The target was the S4 RNA-binding domain of small ribosomal subunit protein uS4 from Clostridioides difficile.

Target sequence: RRLDNVVYRMGLASSRKEARQLVTHGHFTLNGNKVDIPSLIVKVGDVIEVKEKSRSSAKFKNLVEVN

Starting nanobody, numbered sequentially along the chain: QVQLQESGGGLVQAGGSLRLSCAASGTSSTVLADGWYRQAPGKQREWVAGIDSGNILLYADFVKGRFTISRDNAKNTVFLQMNSLKPEDTAVYYCNRLVRSRGEEYRPWGKGTQVTVSS

Structure prediction before any mutation:
């Protein structure tokens, strides 16, 4: 349950590479603490939040429009 | 093949609550994750919350404990409970799902449900 894969699966990134980049650039917190390690293992009960800039819908819009 | 339909939107006063539903139908597929997005007039679509198949939850920072994502697997439905609504929450809310079928991953989208929060 790597953080970067969770970010990809949740739809915050259009590719796993982009998800990894978002994590390394410090866009997430885990239980209130900034995290930037893509291989961090996420567990049930962890509180993950994404900072406003990482929520850009432009990338998600591309996924929808292709279909 | 998977089709998504949002419901539960409407007009509510600031401070009020709404519960959005996202019902999935169509051919059986492996569900990897579900998410909620919103788009206000003149703005880009933004991610709100997500839940994966292992019950990992992820929220945008503006949620600040006001929204809760949940899932009822028996009904193949994902919910977004929205409390303490503010006028800035006004948007069309969309659900989407990541599914795997025959080794391919697909991300179908719902058609959206309007949420309007009056001051």

All structures were computed rather than measured, so every effect on binding should be read as a prediction.

The first variant, p.Ala33Gln in CDR1, ranked about level with the starting design, which remained the template, the best design so far. Ala33 had rested against target Arg9, whereas glutamine lay against target Met10. Binder Leu57 gained a backbone hydrogen bond to target Ile48, but binder Tyr37 and Trp47 lost theirs to target Gly11 and Met10, respectively. These and other gains and losses may have cancelled out.

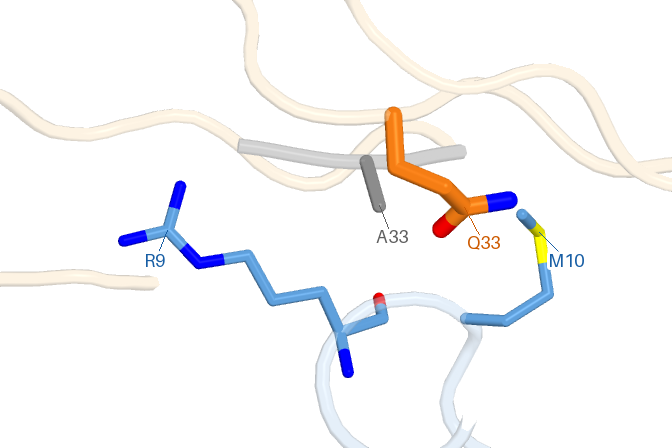
p.Ala33Gln beside target Arg9 and Met10, with the old side chain in gray, the new one in orange and target residues in blue. Each close-up shows one of several predicted models, with close polar atoms joined by dashes; the text goes by what most predictions agree on, which may be fewer bonds.

With p.Asn55Gly/p.Leu57Ile in CDR2, predicted affinity increased, and this variant became the template. Both positions stayed peripheral, with 55 grazing target Val44 and 57 grazing target Met10, Asp46 and Ile48. Nearby, binder Leu58 exchanged target Leu12 for Val6, while binder Trp109 reached target Leu63. Glycine's backbone freedom or isoleucine's preference for extended strands could have helped CDR2 settle, but neither change was tested alone.

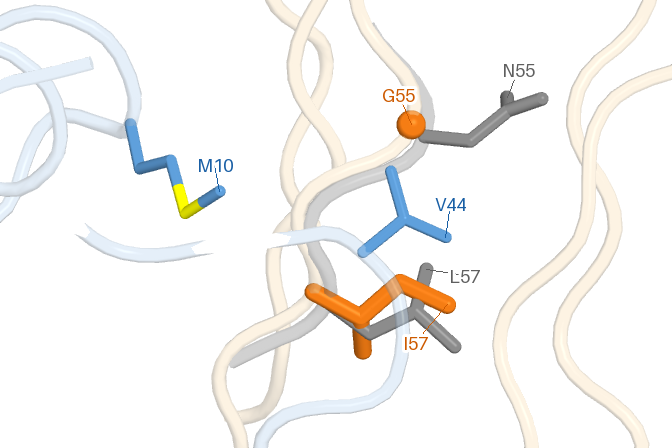
p.Asn55Gly/p.Leu57Ile with target Met10 and Val44.

Applied to this new template, p.Ala33Gln was predicted to be advantageous and was carried forward. Here alanine already touched both target Arg9 and Met10, and glutamine kept both. The binder even lost a few contacts elsewhere, including that of Leu98 with target Arg9, so the contacts did not explain the gain. The differing results for the same change suggested that its value depended on the neighboring CDR2.

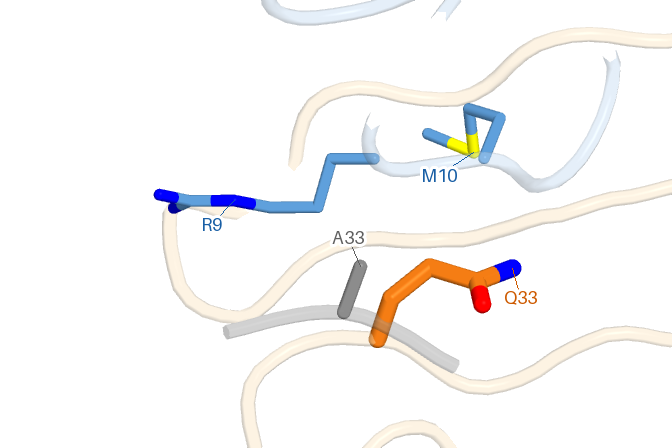
p.Ala33Gln next to target Arg9 and Met10.

The variant p.Gly50Asn/p.Leu98Ala ranked far worse and was discarded. In CDR2, Gly50 had only brushed target Met10, and asparagine pressed against it. In CDR3, alanine gave up the faint contact of Leu98 with target Arg9. Binder Trp47 lost its packing and hydrogen bond with target Met10, and binder Gln33 lost target Arg9. Crowding around the methionine was a plausible cause, although this pair alone could not assign responsibility.

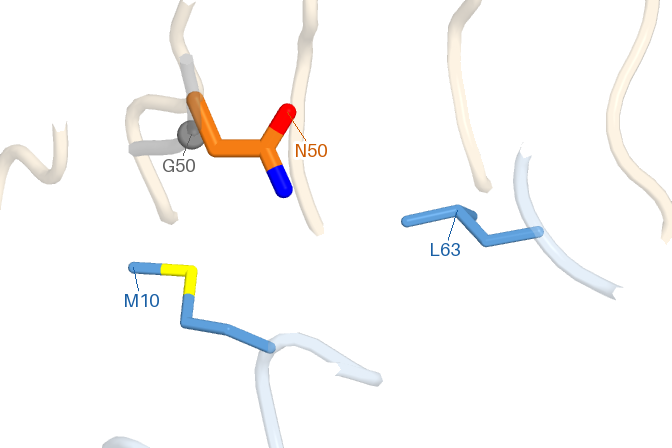
The p.Gly50Asn change with target Met10 and Leu63.

Predicted affinity fell sharply with p.Ile56Lys in CDR2, and the template was retained. Ile56 had nestled among target Val6, Val42, Lys43 and Val44, while the lysine variant could not be docked with confidence. A flexible, charged side chain was probably a poor substitute on this largely nonpolar patch, especially beside a target lysine.

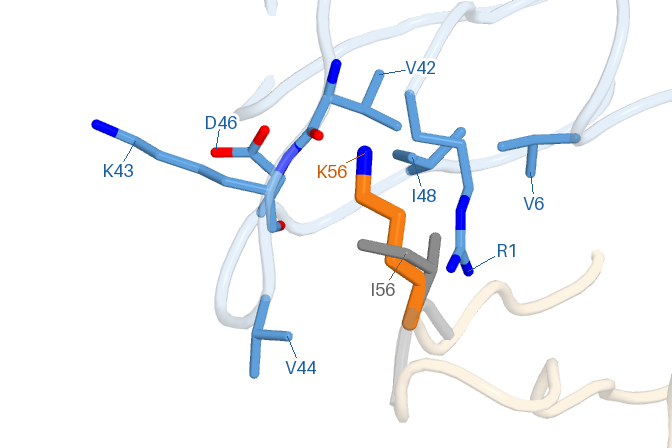
p.Ile56Lys overlaid on the template's pose, among target Val6, Val42, Lys43 and Val44.

The CDR2 change p.Tyr59Ala was predicted to be harmful and was dropped. Tyr59 made backbone-to-backbone hydrogen bonds with Ile48 and Val50 in a target strand, and alanine preserved them. However, binder Trp47 and Asp52 both came away from target Met10, and a new salt bridge from binder Glu105 to target Arg9 did not compensate. The aromatic ring may therefore have served indirectly, by bracing the binder's own surface.

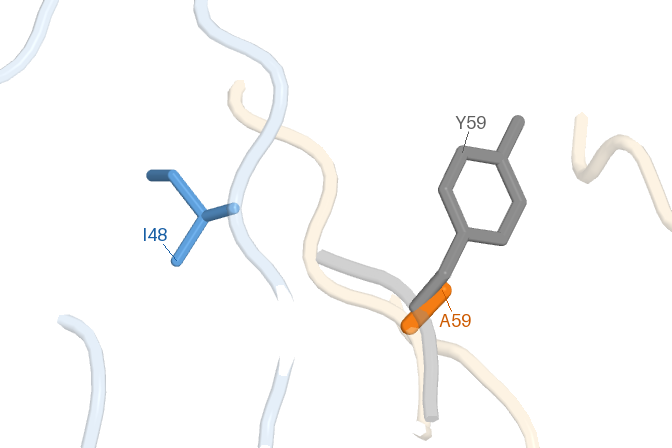
p.Tyr59Ala beside target Ile48.

The variant p.Ile56Leu ranked much worse than the template and was not kept. Leucine still reached target Val6 and Val42 but lacked isoleucine's contacts with target Lys43 and Val44, and binder Trp47 no longer packed against target Met10. Because the two isomers differ only in where they branch, this patch appeared to select for shape as well as hydrophobicity.

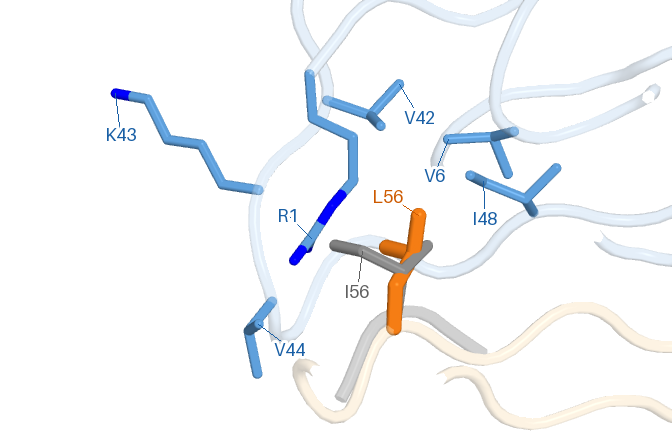
p.Ile56Leu facing target Val6, Val42, Lys43 and Val44.

Combining p.Gly50Pro/p.Ile51Ala was predicted to be severely damaging, so the template stood. Both original CDR2 residues had made only glancing contact with target Met10, and no reliable bound arrangement emerged for the variant. Proline could have distorted the binder's strand, and alanine could have weakened the packing that supported it. Their effects could not be separated.

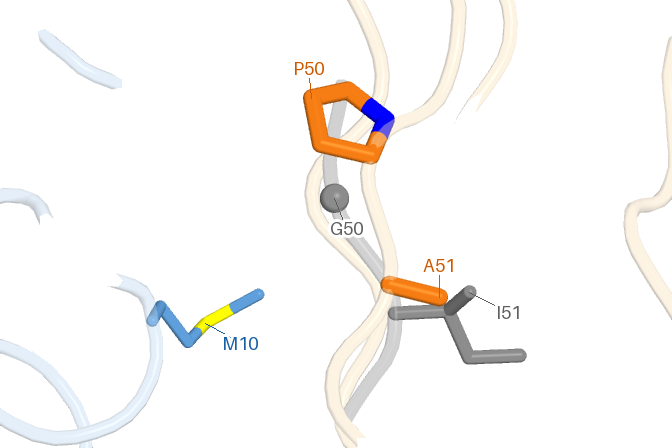
p.Gly50Pro/p.Ile51Ala near target Met10.

Predicted affinity decreased with p.Arg107Tyr in CDR3, which was set aside. Arg107 had donated a hydrogen bond to the backbone of target Arg9, whereas tyrosine leaned on target Leu63 and Val66. Binder Gln33 also lost target Arg9, and binder Trp47 lost its hold on target Met10. The new nonpolar contacts seemed a poor trade for a long polar side chain that tethered CDR3 to the target helix.

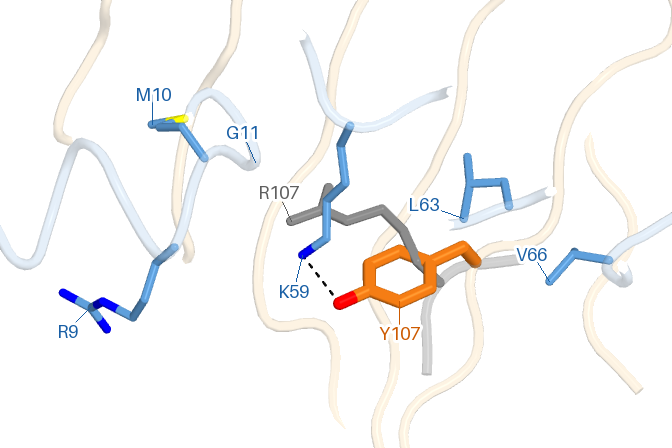
p.Arg107Tyr with target Arg9, Met10, Leu63 and Val66.

On its own, p.Gly50Asn ranked far below the template and was rejected. Where glycine had scarcely met target Met10, asparagine packed against it and hydrogen-bonded to its backbone. Yet binder Trp47 lost those same two interactions, binder Gln33 lost target Arg9, and binder Asp61 came close to the like-charged target Glu52. Asparagine thus sufficed for a large predicted loss without p.Leu98Ala, probably because it occupied space the methionine needed.

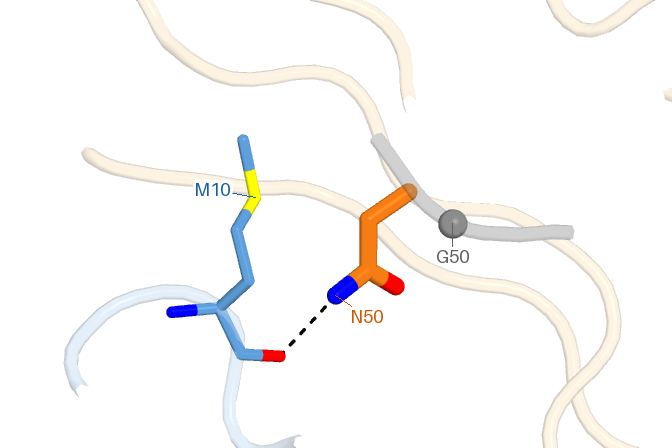
p.Gly50Asn against target Met10.

The variant p.Gly50Glu was predicted to be very harmful, leaving the template unchanged. The light touch of Gly50 on target Met10 gave way to a complex whose geometry was too uncertain to interpret. Glutamate would have added both bulk and charge beside a nonpolar side chain, consistent with the idea that this spot had to stay open.

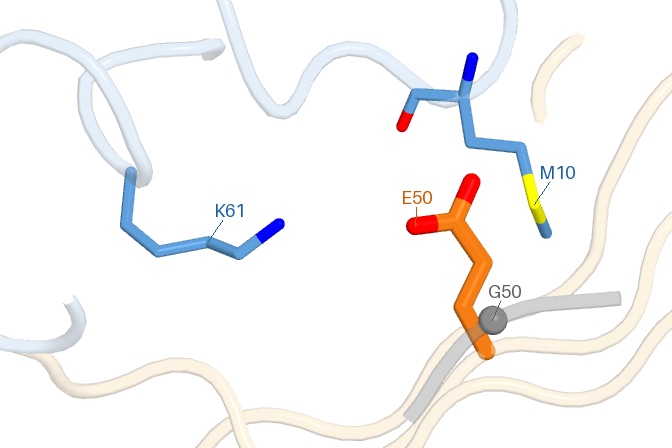
p.Gly50Glu with target Met10 and Lys61.

For p.Leu58Arg in CDR2, predicted affinity dropped steeply, and the change was abandoned. Leu58 had spanned target Val6, Met10 and Ile48, between the helix and the strand. With arginine, the binder found no dependable placement. Burying a large charged group among these hydrophobic residues would likely have cost hydration with little in return.

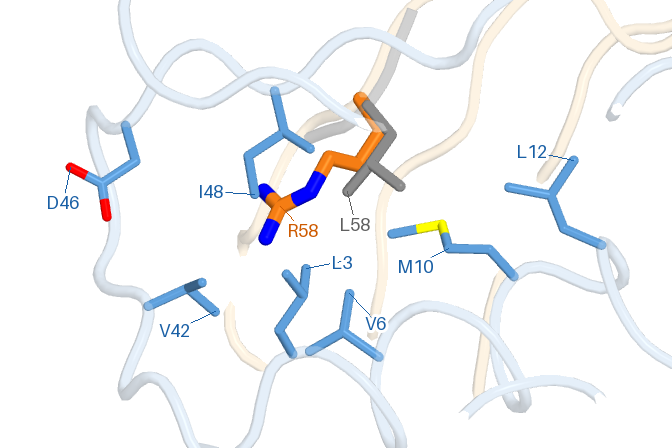
p.Leu58Arg superimposed on the template's pose, near target Val6, Met10, Leu12 and Ile48.

The variant p.Ile57Lys ranked worse and did not replace the template. Both side chains only skimmed target Asp46 and Ile48, and lysine formed no salt bridge with the aspartate. Binder Glu105 gained one with target Arg9, while binder Trp47 lost its contacts with target Met10. Direct contacts at 57 explained little, but isoleucine may have been better at holding this stretch of CDR2 in shape.

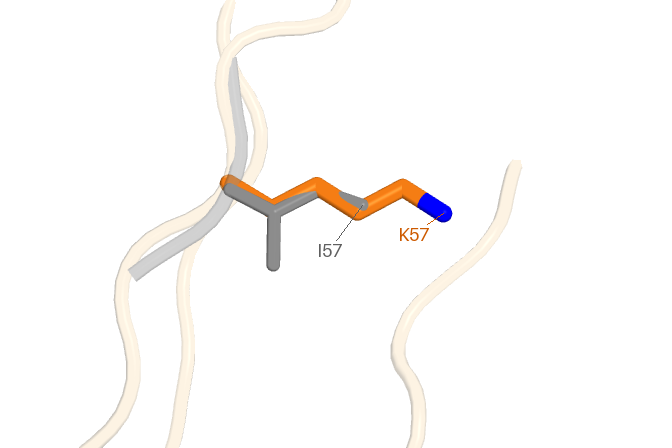
p.Ile57Lys, with no target residue close enough to be drawn.

The pair p.Gly50Ser/p.Asp52Pro was predicted to be highly damaging and was not adopted. In the template, Gly50 just reached target Met10, while Asp52 lay against it and formed a salt bridge with target Arg1. The variant yielded no trustworthy complex. Serine may have crowded the methionine, and proline removed the charge while constraining CDR2, so either could have been responsible.

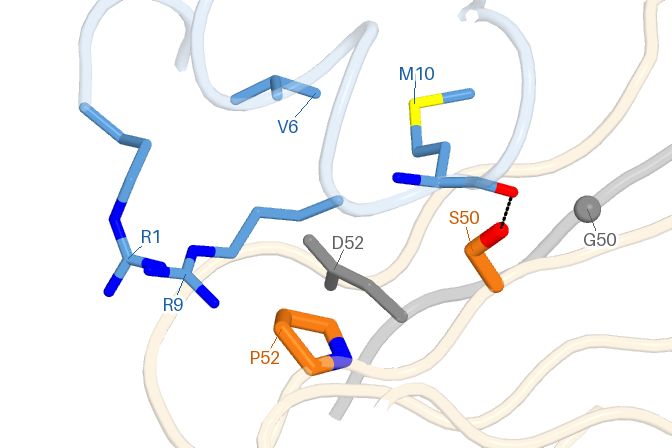
p.Gly50Ser/p.Asp52Pro with target Arg1, Val6, Arg9 and Met10.

The change p.Leu58Ile was predicted to be helpful, and the variant became the template. Isoleucine kept target Met10 and Ile48, released target Val6, and picked up target Leu12 and Val50. Binder Leu98 also regained its packing against target Arg9. Branching closer to the backbone apparently fitted the hydrophobic surface between helix and strand better, without introducing the charge that arginine had brought.

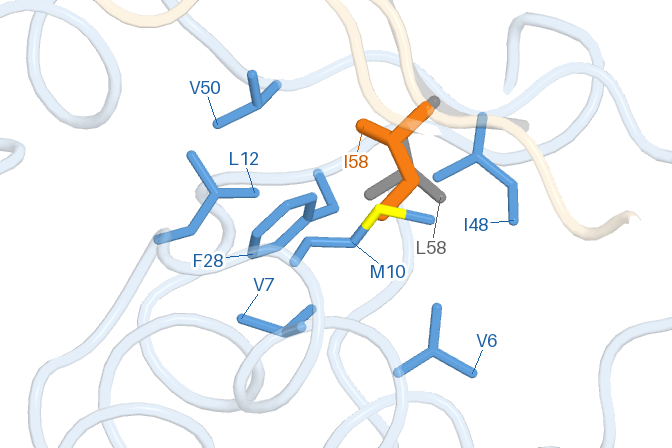
p.Leu58Ile among target Val6, Met10, Leu12, Ile48 and Val50.

With p.Asp52Tyr/p.Arg107Lys, the design ranked far worse, and the template was kept. Asp52 had adjoined target Met10, while Arg107 had hydrogen-bonded to the backbone of target Arg9 and rested on target Leu63. The variant's position on the target remained unresolved. Tyrosine may have been too bulky, or lysine unable to match arginine's reach and hydrogen bonding, but neither was examined separately.

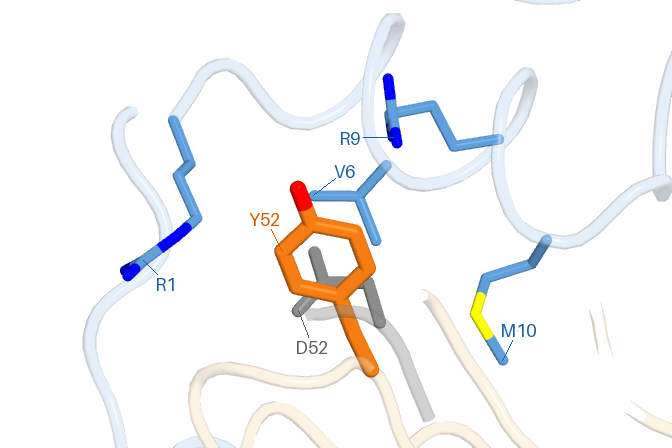
The p.Asp52Tyr change near target Arg1, Val6, Arg9 and Met10.

The best design overall carried p.Ala33Gln/p.Asn55Gly/p.Leu57Ile/p.Leu58Ile. It ranked far better than the starting nanobody, and its interface was modeled with confidence.

Final sequence: QVQLQESGGGLVQAGGSLRLSCAASGTSSTVLQDGWYRQAPGKQREWVAGIDSGGIIIYADFVKGRFTISRDNAKNTVFLQMNSLKPEDTAVYYCNRLVRSRGEEYRPWGKGTQVTVSS

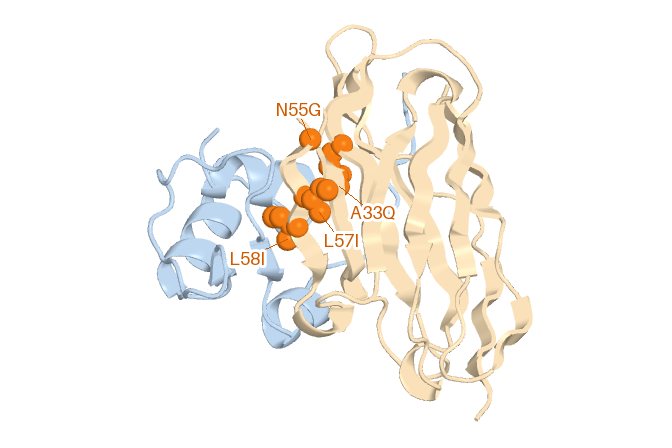
The whole final complex, with the target in pale blue, the binder in pale orange and side chains that differ from the start as orange spheres.

Overall, the predictions favored a close, nonpolar fit around target Met10. Binder Trp47 and Ile58 covered that residue along with target Leu12 and Val50, and binder Ile56 filled the patch at target Val6, Val42, Lys43 and Val44. Isoleucine was preferred to leucine at both 56 and 58. Binder Tyr59 and Asp61 paired through their backbones with the target strand at Ile48 and Val50, and 59 did better with its aromatic ring. Around target Arg9 and Met10, the favored binder residues were Gln33, Asp52 and the hydrogen-bonding Arg107, although Asp52 was never changed alone. Gln33 helped only after Gly55 and Ile57 had been introduced together.

The predictions argued against positive charge at binder positions 56 to 58, tyrosine at 107, and every replacement tried for Gly50, whose lack of a side chain probably left room for target Met10. Extra peripheral contacts did not rescue variants that loosened binder Trp47 from that methionine, so the favored designs kept this packing and refined the shapes of the hydrophobic side chains around it.